# A helical minibinder against a DUF6036 domain-containing protein

The starting design was a 71-residue minibinder that laid its second and third helices against a DUF6036 domain-containing protein from the Terrabacteria group. All structures and binding outcomes described here were predicted by computation, and none was measured in an assay.

Target sequence: MNEPSAEFGLSRPERIFEVFADHEVDYVVIGGVAVIAHGHTRNTRDVDFIAHSERSNLERLAASLQELRAELRGVDAHLPGVDLYDPETLGAGGSFTMTTVAGALDFFNEVPGGAPYAQVRARALGIELDHVPILIAGIDDLIRMKAVADRPRDRMDIAALRDITRHRRRG

Starting binder sequence: GEEELRAEAKEIVRELMEEYGVDPGDEEFFDALAEFFFNKYRVWVALGDEEKLERLLRFTVRIIEAFKAMQ

At one end of the interface, hydrophobic binder residues, including Phe29, Leu33, Phe36, Ile63 and Ala66, gathered around the target loop bearing Leu79, Pro80 and Val82. In the middle, binder Phe59 rested on target Thr89, Ala92 and Phe96. At the other end, binder residues such as Trp44 and Leu47 covered the region of target Glu110 and Pro112. Each step below was compared with the working design, meaning the best one found up to that point.

## Step 1: p.Arg55Tyr/p.Arg62Tyr/p.Ile63Pro

All three positions lay in helix 3. Binder Arg55 formed a salt bridge with target Glu110, while Arg62 paired with target Asp86 and hydrogen-bonded to the Glu88 backbone. Binder Ile63 lay against target Leu79 and Val82.

The combination was predicted to diminish binding, and the binder could no longer be placed reliably. Tyrosine cannot replace a positive charge, and proline disrupts helical hydrogen bonding, so any of the mutations could have contributed.

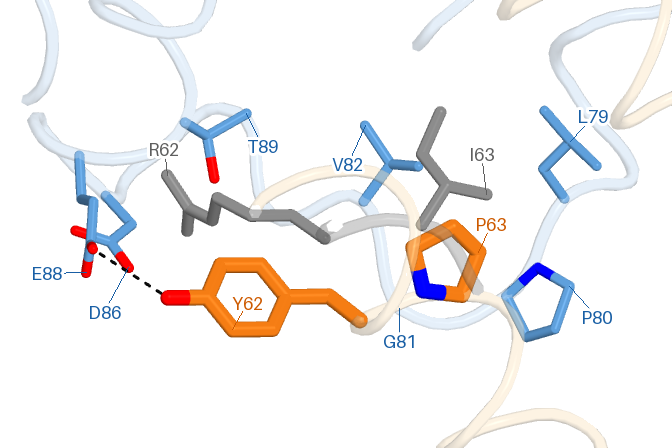
Binder p.Arg62Tyr and p.Ile63Pro near target Leu79, Val82, Asp86 and Glu88, with old side chains in gray, new ones in orange and target residues in blue. These views use one predicted model apiece and draw its polar contacts as dashes; the description keeps to bonds found in a majority of the models.

## Step 2: p.Lys40Asn

Binder Lys40, in helix 2, leaned on Gly94 in a target loop. Replacing it with asparagine was expected to reduce affinity. Asn40 only brushed target Ser95, suggesting that this shorter, neutral side chain covered the loop less well.

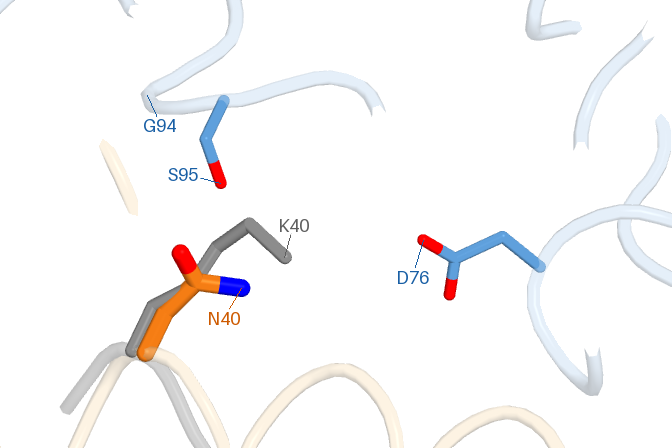
Binder p.Lys40Asn with target Asp76, Gly94 and Ser95.

## Step 3: p.Ile63Thr

Here the binder's Ile63, which contacted target Leu79 and Val82, was changed on its own. Threonine was predicted to diminish binding and left the binding orientation uncertain. It shares isoleucine's branching but is smaller and carries a hydroxyl, probably a poor match for two aliphatic partners. The starting design stayed in place.

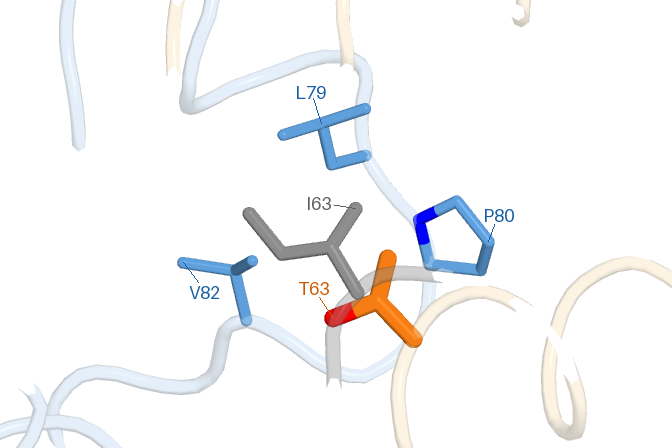
Binder p.Ile63Thr with target Leu79, Pro80 and Val82.

## Step 4: p.Leu33Val/p.Lys52His/p.Ala66Trp

Binder Leu33, in helix 2, touched target Leu79. In helix 3, Lys52 met target Glu110 and Ala66 sat against target Pro80.

A large reduction in affinity was expected, and no trustworthy arrangement of the complex emerged. Tryptophan may have been too bulky for alanine's place beside the target loop, but the shorter valine and the loss of lysine's charge were also plausible causes.

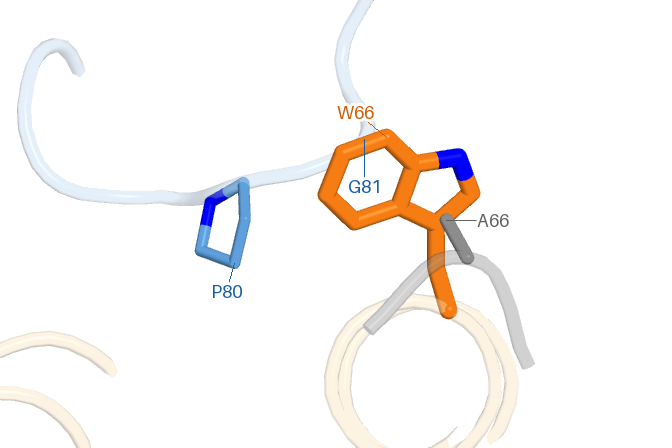
Binder p.Ala66Trp with target Pro80 and Gly81.

## Step 5: p.Phe29Tyr/p.Ala32Lys

In helix 2, binder Phe29 covered target Leu79 and Pro80, whereas Ala32 just grazed target Val75 and Leu79. Together, the mutations were predicted to diminish binding.

Tyr29 kept the contact with target Leu79 but not Pro80, and Lys32 made only glancing contact with target Val75, Ala77 and Leu79. Binder Ile63 also lost its hold on Leu79. Added polarity may have loosened this hydrophobic cluster.

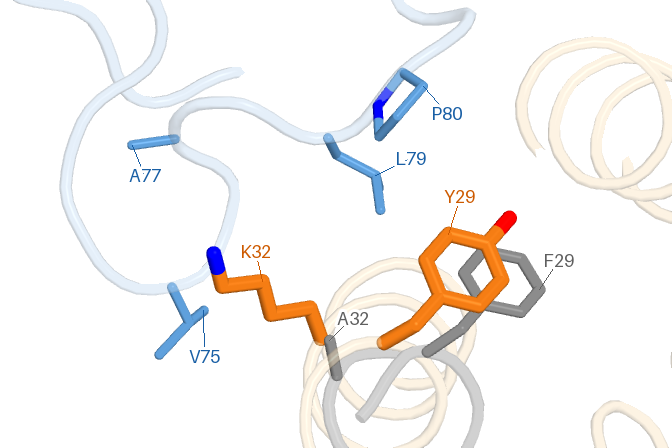
Binder p.Phe29Tyr/p.Ala32Lys with target Val75, Ala77, Leu79 and Pro80.

## Step 6: p.Ala32Val/p.Leu33Ile/p.Phe59Tyr

Binder Ala32 lay at the fringe of target Val75 and Leu79, Leu33 contacted Leu79, and Phe59 rested on target Thr89, Ala92 and Phe96. This set was expected to reduce affinity, and the modelled placement was again unreliable.

Valine and isoleucine branch close to the backbone and favor helices less than the residues they replaced. Tyrosine also brought a hydroxyl to a largely nonpolar site. Either effect might have mattered.

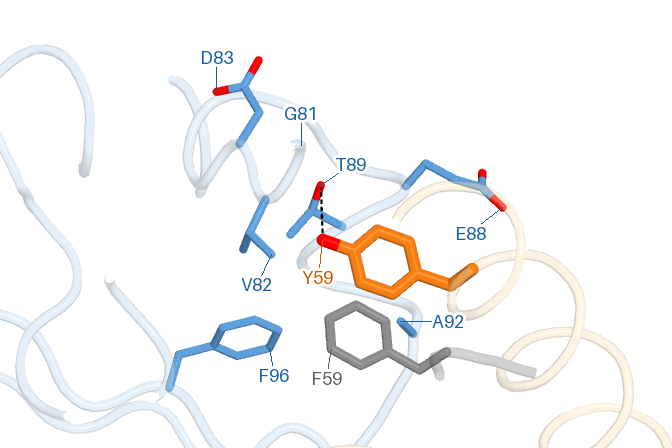
Binder p.Phe59Tyr with target Val82, Thr89, Ala92 and Phe96.

## Step 7: p.Ala32Leu

The methyl group of binder Ala32 scarcely reached target Val75 and Leu79. Leucine in its place was predicted to boost binding, and this variant became the working design.

Leu32 made full contact with target Val75, His78 and Leu79. It probably supplied the reach that alanine lacked while remaining nonpolar and well suited to a helix.

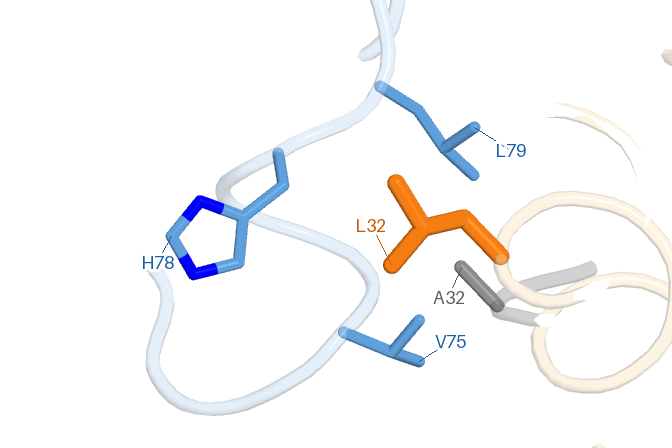
Binder p.Ala32Leu with target Val75, His78 and Leu79.

## Step 8: p.Leu32Ala/p.Lys40Asn/p.Arg58Glu

Binder Leu32 lay on target Val75, His78 and Leu79. In the working design, Lys40 now formed a salt bridge with target Asp76, hydrogen-bonded to the Ser95 backbone and contacted Gly93, Gly94 and Phe96. Binder Arg58, in helix 3, had no stable partner on the target.

Predicted binding diminished. Ala32 touched target Val75, Ala77 and Leu79 but missed His78. Asn40 bonded to the backbone of target Gly94 and Ser95 without the salt bridge, and Glu58 found no partner. Binder Phe36 and Phe59 lost contact with target Asp76 and Thr89, respectively, and binder Arg42 came near the like-charged target Arg151. Steps 2 and 7 made the changes at positions 40 and 32 the likeliest causes.

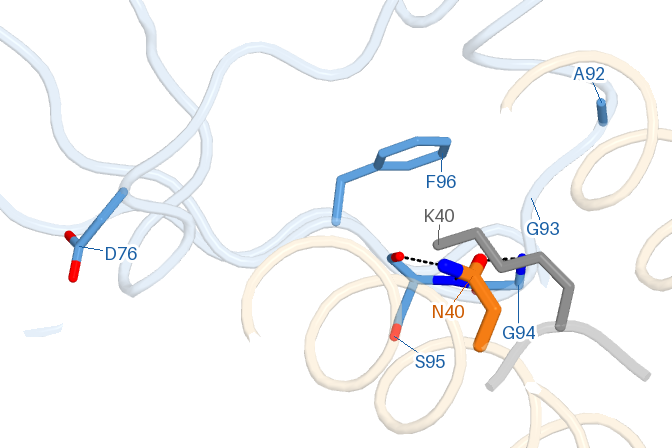
Binder p.Lys40Asn with target Asp76, Gly94, Ser95 and Phe96.

## Step 9: p.Glu35Gln/p.Lys40Asn

Binder Glu35, in helix 2, rested on target Val75, and Lys40 linked target Asp76 with the stretch from Gly93 to Phe96. The pair of mutations was expected to reduce affinity.

Gln35 preserved the contact with target Val75, but Asn40 only skimmed target Gly94 and Ser95. Binder Asp49 also approached target Glu110, bringing negative charges together. Asparagine again appeared to lack the length and charge that position 40 needed.

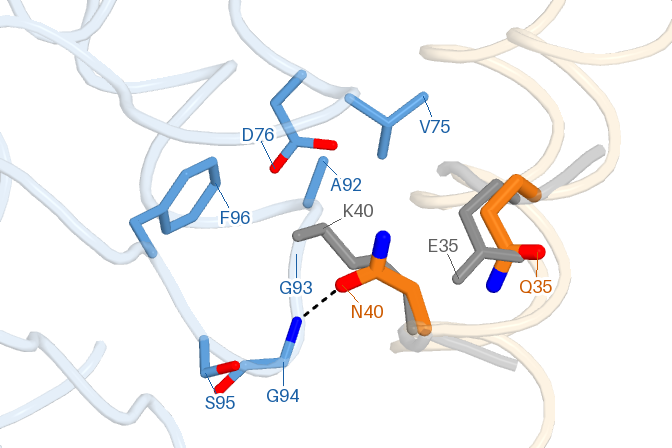
Binder p.Glu35Gln/p.Lys40Asn with target Val75, Asp76, Gly94 and Ser95.

## Step 10: p.Arg62Leu/p.Phe67Gln/p.Met70Asn

Along helix 3, binder Arg62 paired with target Asp86, Phe67 lightly touched target Pro80, and Met70 lay more firmly against that proline. These mutations were predicted to diminish binding, so the step 7 design was retained.

Leu62 had no lasting target contact, while Gln67 and Asn70 only grazed Pro80. Losing a salt bridge and nonpolar cover for the proline could both have been costly.

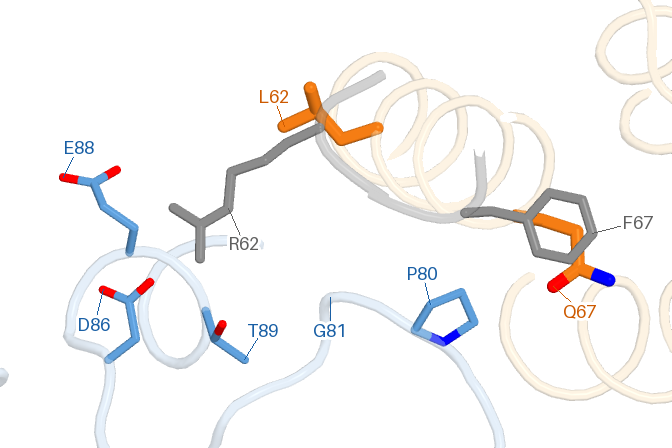
Binder p.Arg62Leu and p.Phe67Gln with target Pro80, Asp86 and Glu88.

## Step 11: p.Lys40Arg/p.Leu47Ile/p.Lys52Arg

Binder Lys40 engaged target Asp76 and the Gly93 to Phe96 segment. Leu47, in helix 2, contacted target Glu110, and Lys52 just reached target Ser53. The three mutations were expected to enhance affinity, and all were carried forward.

Arg40 kept the salt bridge, still contacted target Gly93 and Phe96, and hydrogen-bonded to the backbone of Gly93 as well as Ser95. Arg52 formed hydrogen bonds with target Ser53 and Asn109, while Ile47 largely withdrew from Glu110. Arginine's broad, hydrogen-bond-donating tip offered a plausible explanation, although no mutation was tested separately.

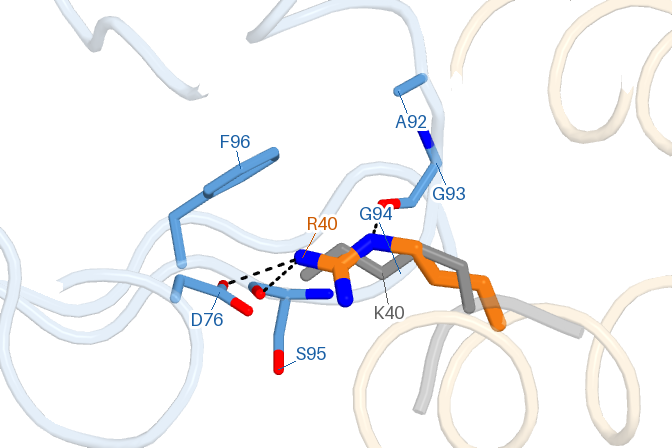
Binder p.Lys40Arg with target Asp76, Gly93, Ser95 and Phe96.

## Step 12: p.Trp44Ala/p.Phe59Leu

Binder Trp44, in helix 2, lay on target Gly93, Asn109 and Glu110, and Phe59 on target Val82, Thr89 and Ala92. The double mutation was predicted to boost binding greatly and became the working design.

Ala44 made no consistent target contact, and Leu59 retained Thr89 and Ala92. Binder Arg40, Val43 and Arg52 gained contacts with target Gly94, Glu110 and Ala92, respectively. Meanwhile, binder Leu32 left target His78, Glu35 left target Val75, and Arg40 lost its salt bridge to Asp76. Removing bulk may have let the helices settle better against the glycine-rich loop, but the contacts alone explained neither the size of the gain nor each mutation's share.

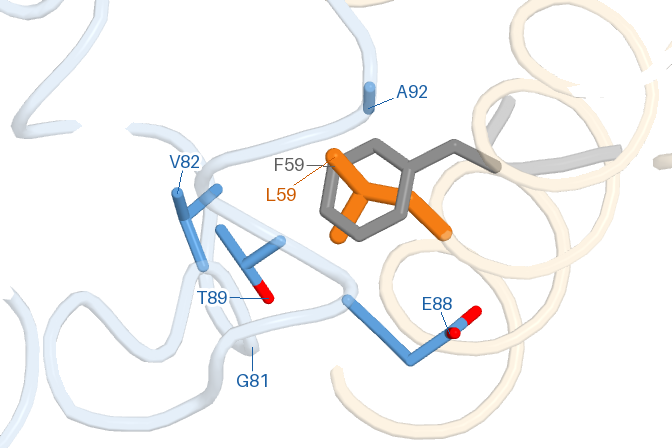
Binder p.Phe59Leu with target Val82, Thr89 and Ala92.

## Step 13: p.Leu56Phe

Binder Leu56, in helix 3, made slight contact with target Ala92. Phenylalanine there was expected to reduce affinity sharply.

Phe56 reached Ala92 no better, and binder Arg55 lost both its packing and its backbone hydrogen bond with target Gly91. The contacts with target His78, Val75 and Asp76 lost in step 12 returned, yet did not compensate. The ring may have shifted helix 3 away from a better fit.

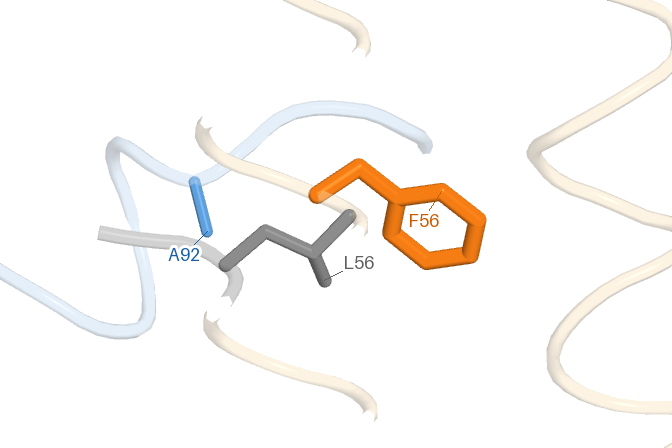
Binder p.Leu56Phe with target Ala92.

## Step 14: p.Leu32Tyr

Binder Leu32 now rested on target Leu79. With tyrosine instead, predicted binding was essentially unchanged, and leucine was kept.

Tyr32 contacted target His78 and Leu79 and hydrogen-bonded to His78, while binder Arg40 regained its salt bridge with target Asp76. The position evidently tolerated a ring. The new polar interactions may only have repaid the cost of displacing water.

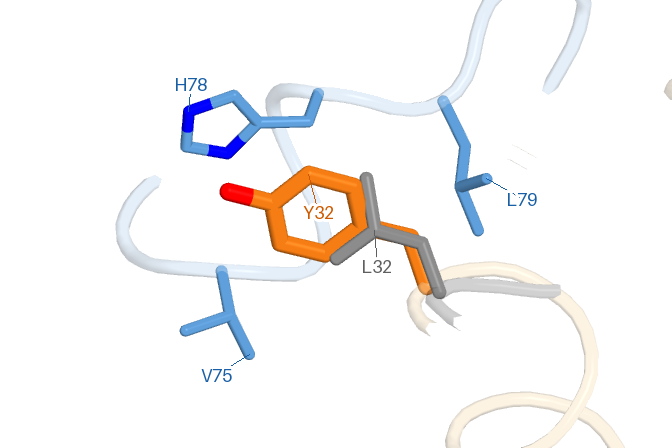
Binder p.Leu32Tyr with target Val75, His78 and Leu79.

## Step 15: p.Arg58Ala

By this point binder Arg58 formed a salt bridge with target Glu88. Alanine was expected to leave affinity about the same and was not adopted.

Ala58 had no regular target contact, but binder Arg55 took over the pairing with Glu88, which probably cushioned the loss. In doing so, it gave up its hydrogen bond to target Gly91 and approached the target's own Arg55.

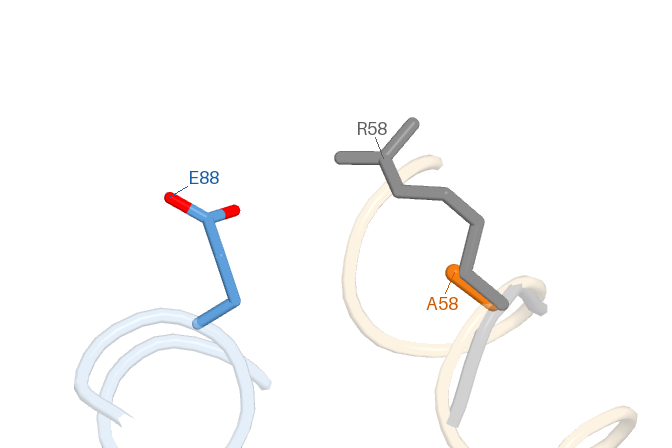
Binder p.Arg58Ala with target Glu88.

## The final design

The best design overall came from step 12 and carried p.Ala32Leu/p.Lys40Arg/p.Trp44Ala/p.Leu47Ile/p.Lys52Arg/p.Phe59Leu. It was predicted to bind far better than the starting design, and its interface was modelled with confidence.

Final binder sequence: GEEELRAEAKEIVRELMEEYGVDPGDEEFFDLLAEFFFNRYRVAVAIGDEERLERLLRLTVRIIEAFKAMQ

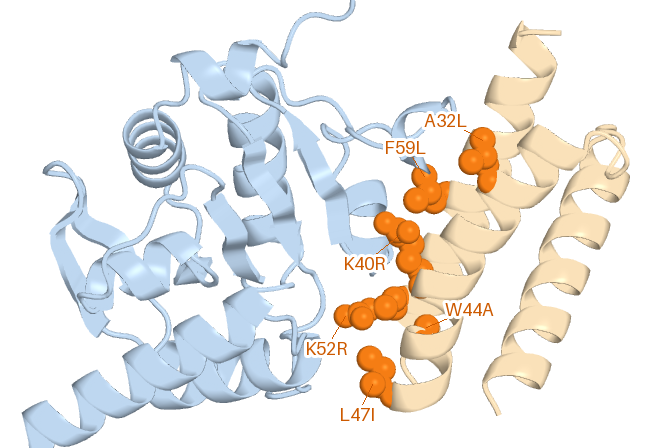
The whole final complex, with the target in pale blue, the binder in pale orange and side chains that differ from the start as orange spheres.

## What this target wants from a binder

The predictions favored hydrophobic cover for target Leu79, Pro80 and Val82, supplied by binder Phe29, Leu32, Phe36, Ile63, Ala66 and Met70. The clearest evidence came from position 63, where isoleucine outperformed threonine, and position 32, where leucine outperformed alanine and tyrosine served about as well as leucine.

They also favored a long, basic residue at binder position 40, able to reach the target backbone from Gly93 to Ser95. Every variant with asparagine there fared worse. Binder Arg55 held target Gly91, and Arg52, Arg58 and Arg62 paired with target Glu110, Glu88 and Asp86, respectively, although Arg58 appeared dispensable with Arg55 nearby.

Around target Thr89 to Gly93, modest side chains were preferred: Leu59 together with Ala44, and leucine over phenylalanine at binder position 56. Proline at position 63, tryptophan at 66 and loss of the charge at 62 also warranted caution, though each was tested only in combination. Overall, the predictions favored avoiding both polar substitutions deep in the hydrophobic cluster and extra bulk beside the glycine-rich loop.